Designing a minibinder against an HTH arsR-type domain-containing protein

Our target is an HTH arsR-type domain-containing protein from unclassified Candidatus Aminicenantes.

Here is its sequence, which may be one domain of the protein: MKKSMRPYVQSARKLKAMGHPARLGLLAELARSERCVGRLQGCLKLPQPHVSQSLKVLKAAGIVDGRRDKNRVCYRIVDPQVLRILRILKVKESLS

And here is the 81-residue minibinder we start from: MSEEEKEQIKKEKKAIYLMLLAAAVNMDSDDDSLLYSAMESAIKFLSGKMSEEELEKEVKELEKIAPKDAVEGFKKFMFGN

Predicted starting complex, target first:
Amino acid sequence: MKKSMRPYVQSARKLKAMGHPARLGLLAELARSERCVGRLQGCLKLPQPHVSQSLKVLKAAGIVDGRRDKNRVCYRIVDPQVLRILRILKVKESLS
Amino acid sequence: MSEEEKEQIKKEKKAIYLMLLAAAVNMDSDDDSLLYSAMESAIKFLSGKMSEEELEKEVKELEKIAPKDAVEGFKKFMFGN
């Protein structure tokens, strides 16, 4: 009961923010390391407004936080429950 | 990783997938009842109070009503490489 799924019950807002494929891809990049917006655009091949809007949604949900680095804003995941979810989703399954 | 750990991860992936589908259905809605129902089903499934067949039935029902691009994207994220 207490394992893995309890945080999801407490975080419906976070699940709604994550429940978009483009935002999951962005989160997968941030799970590897802190990334500035330009890097995320290049890695994901998405326009800057799309990346910026996605980051606003994720920040508002408490999933990521931004810090200013000169003329750039760089983001990192700050929610350990989200990091656990991303790890689970990316583990490759082997049936044989 | 042990076989028990591999099986637990598979179950967790299915449960998370159910919740993501429900979240996508409710994306533009103030009504979170479907999402909460999916979260409750996920808990029952992971605690052994719901069968894999029952969970798969709920997944299929949500796949029918969730945005098709979301379903495709979730599957690509989780199983595509």

Every structure and binding effect that follows comes from computation rather than measurement.

The first trial is A23K, and benchmarked against the parent sequence, meaning our best design so far, this variant ranks far lower for predicted binding. Ala23, in the binder's first helix, rests against target Lys16. The new lysine still reaches that residue, but the binder loses its Ser29 backbone hydrogen bond to it, while binder Leu20 and Met39 let go of target Met18 and Leu15, respectively. A long, positive side chain probably fits poorly beside another lysine. We keep alanine.

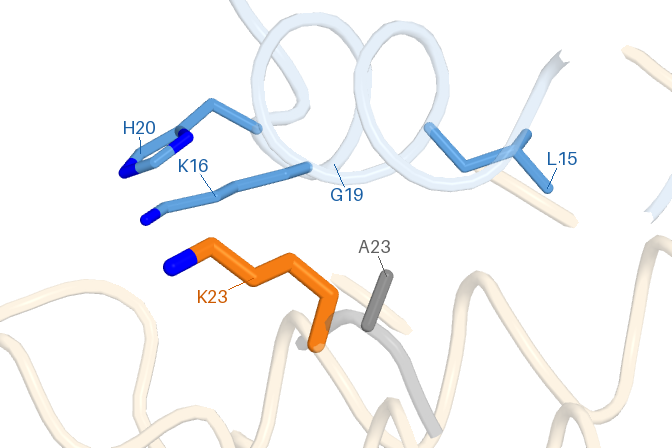
A23K, with the old side chain in gray, the new one in orange, and target Leu15, Lys16, Gly19 and His20 in blue. The close-ups each come from a single predicted structure, whose polar contacts are dashed; some don't hold up in repeat predictions, and the text doesn't count them.

With the replacement L18I, the predicted interaction is undisturbed. Neither leucine nor isoleucine at this first-helix position makes a lasting contact with the target. Elsewhere, the salt bridge from binder Glu12 to target Arg84 disappears at no evident cost. The parent sequence stands.

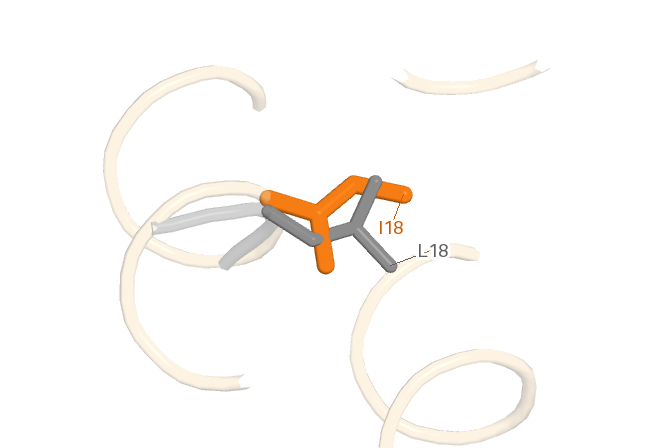
L18I, with no target residue near enough to be drawn.

Carrying K10R, the binder is about unchanged in predicted binding. Its Lys10, also in the first helix, lies against target Leu95, whereas arginine only grazes target Glu93. The contact with the target's tail seems to matter little, and we stay with lysine.

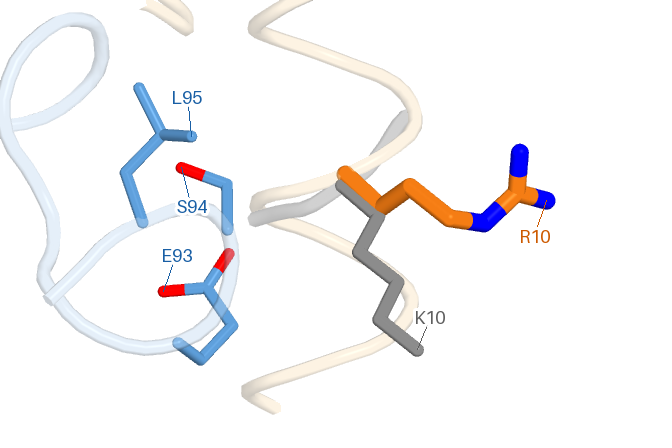
K10R beside target Glu93, Ser94 and Leu95.

For E12R, predicted binding moves in neither direction. Binder Glu12 pairs with target Arg84 and leans on target Ile88. Arginine reverses the charge and gives up the salt bridge, yet keeps the Ile88 contact. That suggests the bridge is dispensable, as exposed charge pairs often are. The replacement is not carried forward.

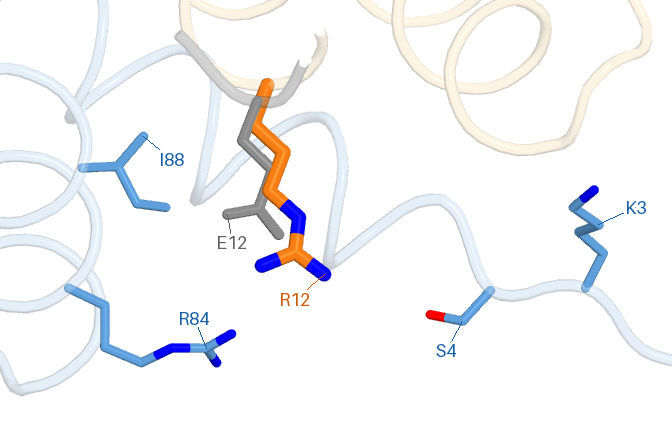
E12R with target Lys3, Ser4, Arg84 and Ile88.

As far as predicted binding goes, A23I together with A42M is detrimental. Isoleucine extends the reach of binder position 23 from target Lys16 to Leu15 and Gly19, while position 42, in the second helix, has no steady target contact either way. But the binder's Ser29 hydrogen bond goes, its Leu35 leaves target Ala12, and its Leu20 trades target Met18 for Leu89. Bulk at 23 may be disturbing the neighbours, though we cannot separate the two replacements. We keep neither.

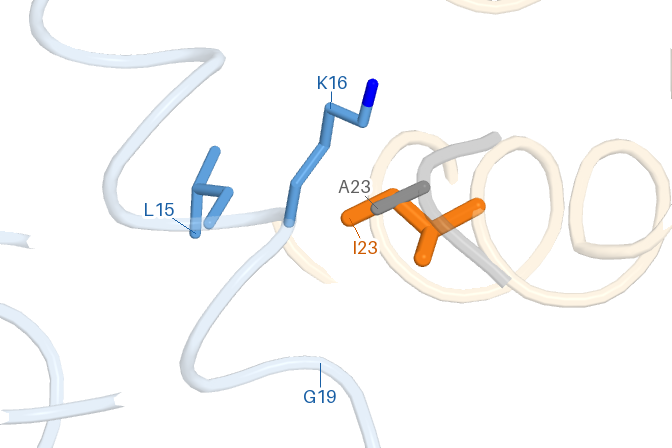
A23I facing target Leu15, Lys16 and Gly19.

Set against the parent sequence, the F77W variant ranks far lower for predicted binding. Phe77, in the binder's fourth helix, nestles among target Leu24, Gly25, Ala28, Leu89 and Lys90, and its backbone hydrogen-bonds to Lys90. Tryptophan holds on to Leu24, Gly25 and Ala28 but loses the rest. The larger ring apparently cannot sit where it would bridge both target helices, so phenylalanine stays.

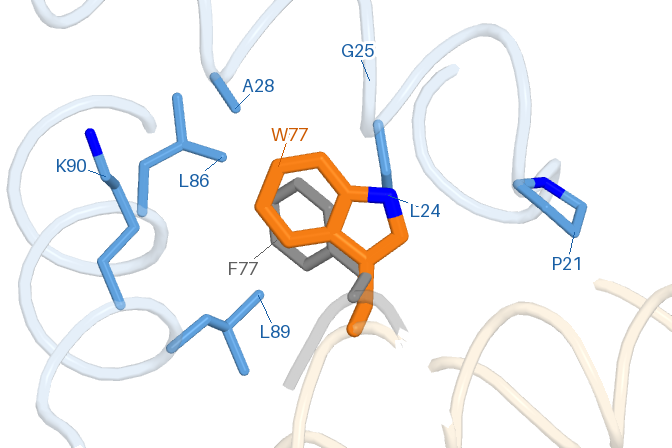
F77W among target Leu24, Gly25, Ala28, Leu89 and Lys90.

D69E leaves the modelled interaction essentially undisturbed. Binder Asp69, in the fourth helix, only brushes target Pro21, and the longer glutamate does no more. Binder Leu35 loses touch with target Lys16 without apparent consequence, and the parent sequence remains.

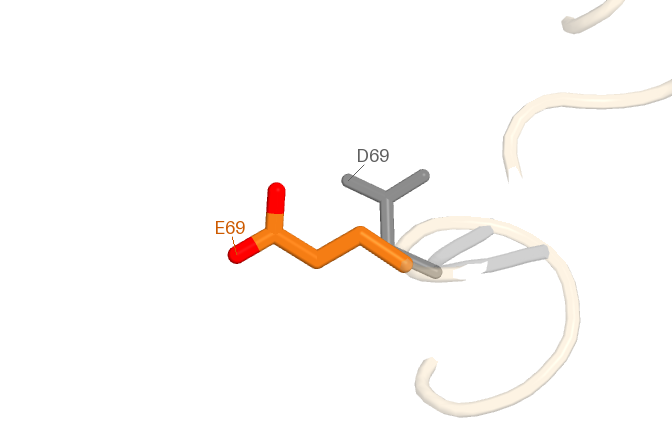
D69E, with no target residue within drawing distance.

Carrying A23T and L46A, the binder is predicted to bind about as well as the parent sequence. Its Thr23 touches target Leu15 and Lys16 and hydrogen-bonds to the backbone of Gly19. Binder position 46, in the second helix, has no steady contact before or after. Notice that the Ser29 hydrogen bond and the contact of binder Leu20 with target Met18 vanish here too, so those losses alone cannot explain the earlier results at 23. Threonine's modest size and new hydrogen bond may compensate. Neither replacement is adopted.

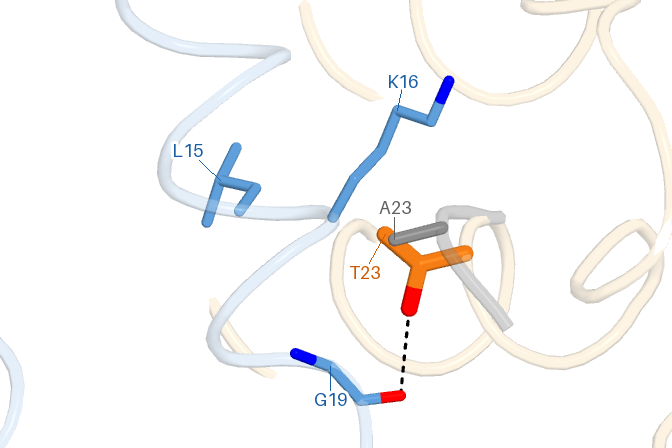
A23T next to target Leu15, Lys16 and Gly19.

For I16V with L46M, the direction of predicted binding is downward. Ile16, in the binder's first helix, spans a hydrophobic patch of target Ile85, Ile88 and Leu89. Valine, one carbon smaller, reaches only Leu89. Binder position 46 still makes no lasting contact, while binder Leu20 and Asp32 gain packing with target Leu89 and Lys16, respectively. Poorer coverage of the patch is the likely cost, although this trial does not isolate it. We drop both.

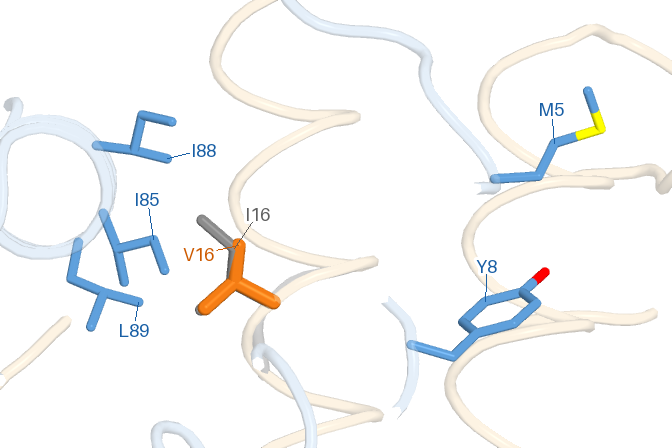
I16V opposite target Ile85, Ile88 and Leu89.

Where predicted binding is concerned, M78I with F79Y is beneficial. Both sit in the binder's fourth helix. Isoleucine meets target Leu89 as methionine does, and tyrosine, like phenylalanine, only skims target Glu93. The salt bridge from binder Glu12 is lost. These contacts do not explain the gain, nor tell us which replacement earns it. Both go into the new parent sequence.

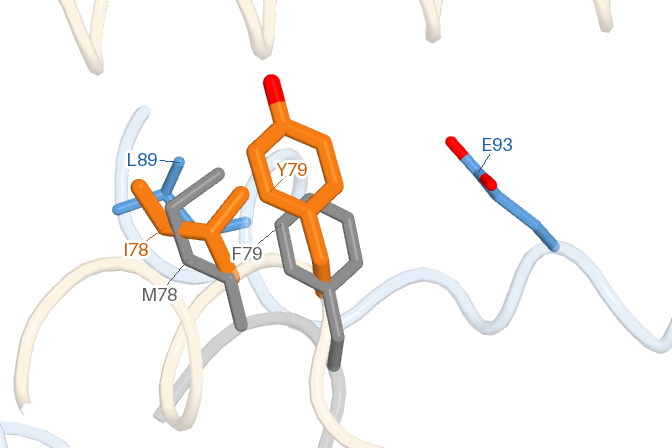
M78I and F79Y near target Leu89 and Glu93.

Benchmarked against that new parent sequence, the F77Y variant ranks lower for predicted binding. Binder Phe77 now contacts target Leu24, Ala28, Leu89 and Lys90, and tyrosine keeps them all and adds Leu86. Why doesn't that help? Plausibly its hydroxyl gives up water to enter a largely hydrophobic site and finds no hydrogen-bond partner there. We keep phenylalanine.

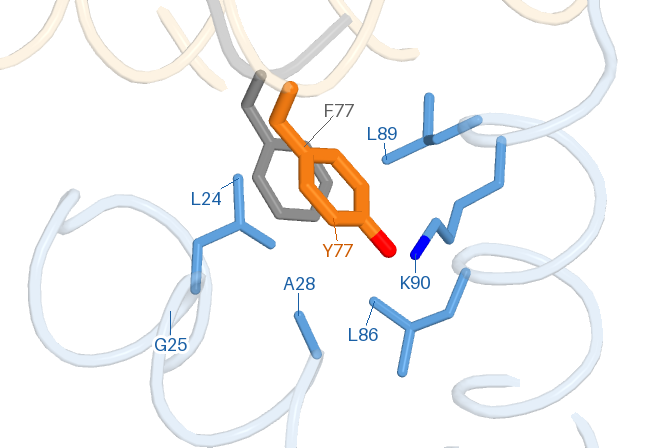
F77Y surrounded by target Leu24, Ala28, Leu86, Leu89 and Lys90.

With I16Y and L35W, the predicted interaction is severely undermined. Binder Tyr16 retains the hydrophobic patch, adds target Leu15 and hydrogen-bonds to target Arg84. Trp35, in the binder's second helix, keeps leucine's contacts with target Ala12, Leu15 and Lys16. Nearby, however, binder Ser29 loses its hydrogen bond, and binder Tyr36 comes away from target Tyr8 and Ala12. One or both large rings may be wedging the surfaces apart, and we take neither.

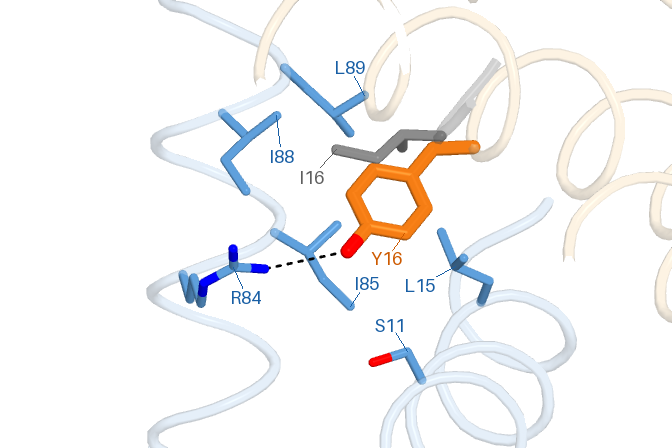
I16Y with target Leu15, Arg84, Ile85, Ile88 and Leu89.

Carrying I78E and Y79D, the binder is greatly impaired in predicted binding. The packing of its Ile78 against target Leu89 gives way to glancing contacts from Leu89 through Glu93, and its Asp79 grazes target Lys92 instead of Glu93. Binder Phe74 also loses target His20 and Pro21. Gains elsewhere, including the return of the Glu12 salt bridge, do not make up for this. Two acids are probably ill suited to the edge of a hydrophobic surface, even with target lysines nearby. Both are discarded.

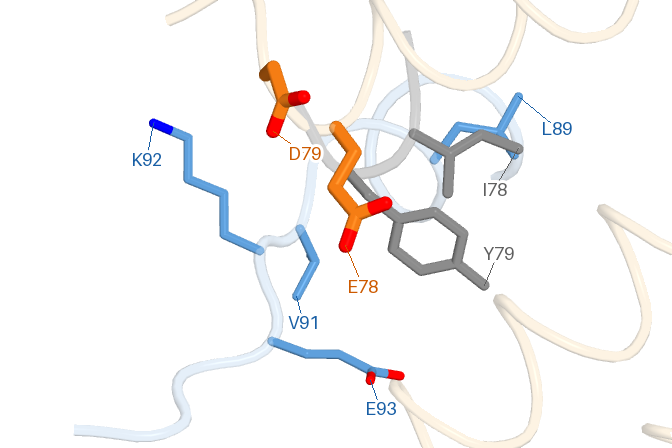
I78E and Y79D, with the old binder laid onto the new pose, beside target Leu89, Val91, Lys92 and Glu93.

Pair E40D with F77Y, and predicted binding heads downward. Glu40, in the binder's second helix, lies against target Tyr8, a contact the shorter aspartate cannot hold. Binder Tyr77 keeps phenylalanine's partners, and binder Leu35 slips off target Lys16. Since F77Y is unfavorable alone, we cannot say that E40D adds any harm. The parent sequence stands.

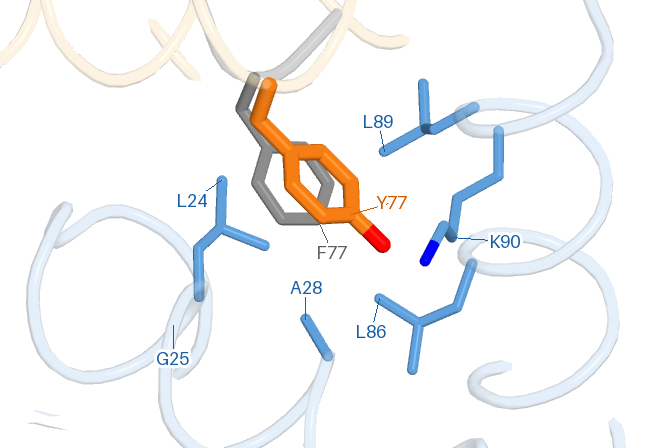
F77Y from this pair, with target Leu24, Ala28, Leu89 and Lys90.

In terms of predicted binding, A24L with F77V is detrimental. In the binder's first helix, Ala24 scarcely reaches target Gly19, and leucine adds only a faint touch on Pro21. Binder Val77 keeps target Leu24 but loses Ala28, Leu89 and Lys90. Binder Leu20 and Ile78 now also meet target Leu24, yet valine probably leaves the site underfilled. Its share of the loss is not isolated, and neither replacement is kept.

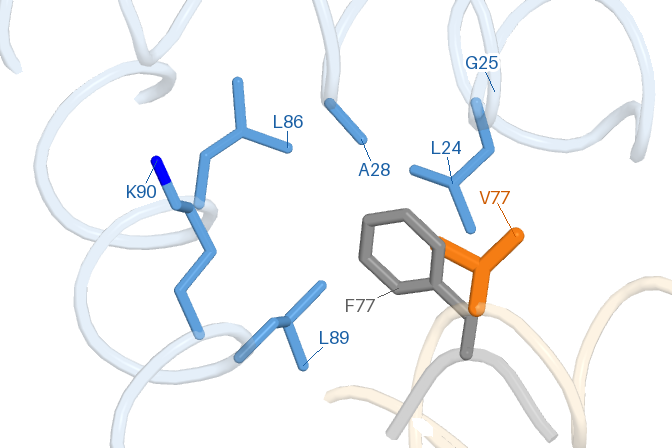
F77V amid target Leu24, Ala28, Leu89 and Lys90.

Compared with the parent sequence, the K6E variant ranks about equally for predicted binding. Lys6, early in the binder's first helix, touches target Ser96, whereas glutamate contacts and hydrogen-bonds to target Ser94. Binder Met1 also picks up target Val91. Contacts along this tail again look interchangeable, and lysine stays.

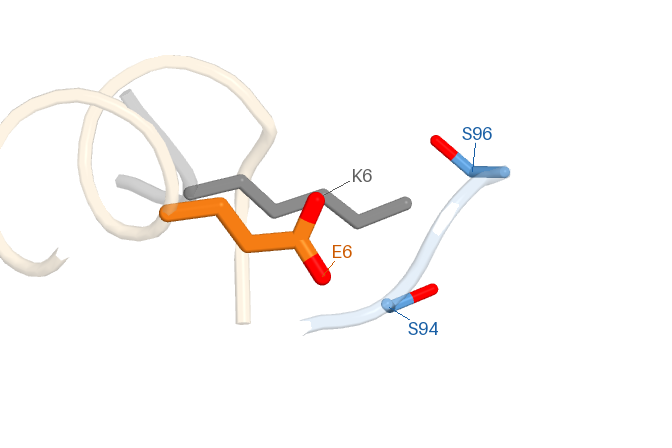
K6E alongside target Ser94 and Ser96.

Due to A70F, the predicted interaction is reinforced. Ala70, in the binder's fourth helix, touches only target Pro21, while phenylalanine covers His20 as well. An aromatic ring offers a broad face to histidine and proline, which probably explains the gain, and no contact is lost elsewhere. We carry this replacement forward.

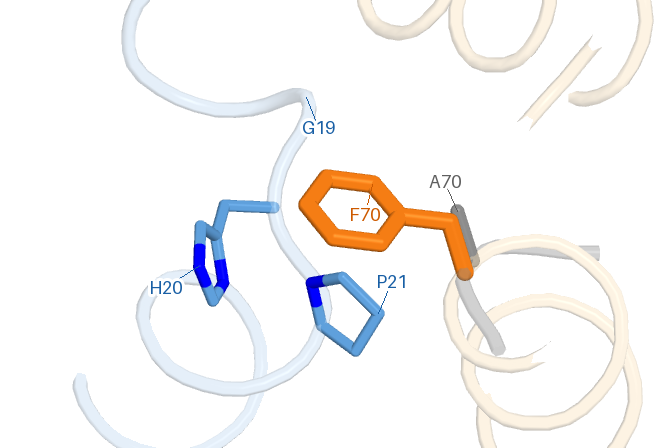
A70F against target Gly19, His20 and Pro21.

That brings us to the best design overall, which combines A70F, M78I and F79Y. It ranks far above the starting design for predicted binding, and its interface is modelled with confidence.

Here is its sequence: MSEEEKEQIKKEKKAIYLMLLAAAVNMDSDDDSLLYSAMESAIKFLSGKMSEEELEKEVKELEKIAPKDFVEGFKKFIYGN

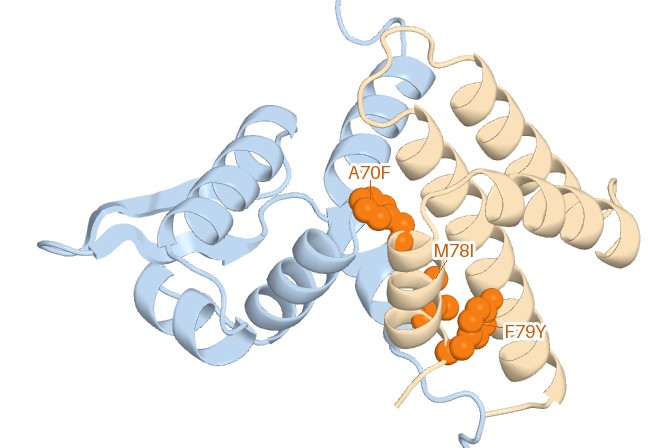
The whole final complex, with the target in pale blue, the binder in pale orange, and the side chains changed from the start as orange spheres.

So what does this target want from a binder? The predictions favor hydrophobic side chains of closely matched size. On the binder's fourth helix, that means Phe77 between target Leu24, Ala28, Leu89 and Lys90, Phe70 and Phe74 over target His20 and Pro21, and Ile78 against target Leu89, favored in combination with binder Tyr79. On the first helix, it means Ile16 across target Ile85, Ile88 and Leu89, and a small residue at 23, beside target Lys16. Binder Ser29 and Asp32 give that lysine polar partners, while binder Leu35, Tyr36 and Met39 cover the target helix from Tyr8 to Lys16, though none of these is tested alone.

The predictions discourage tryptophan or tyrosine at binder position 77 and lysine at 23. With the caution due to paired replacements, they also argue against valine at 77, isoleucine at 23, valine at 16, large rings at 16 and 35, and acids at 78 and 79. Swapping charged residues around the rim, at binder positions 6, 10, 12 and 69, is predicted to make little difference.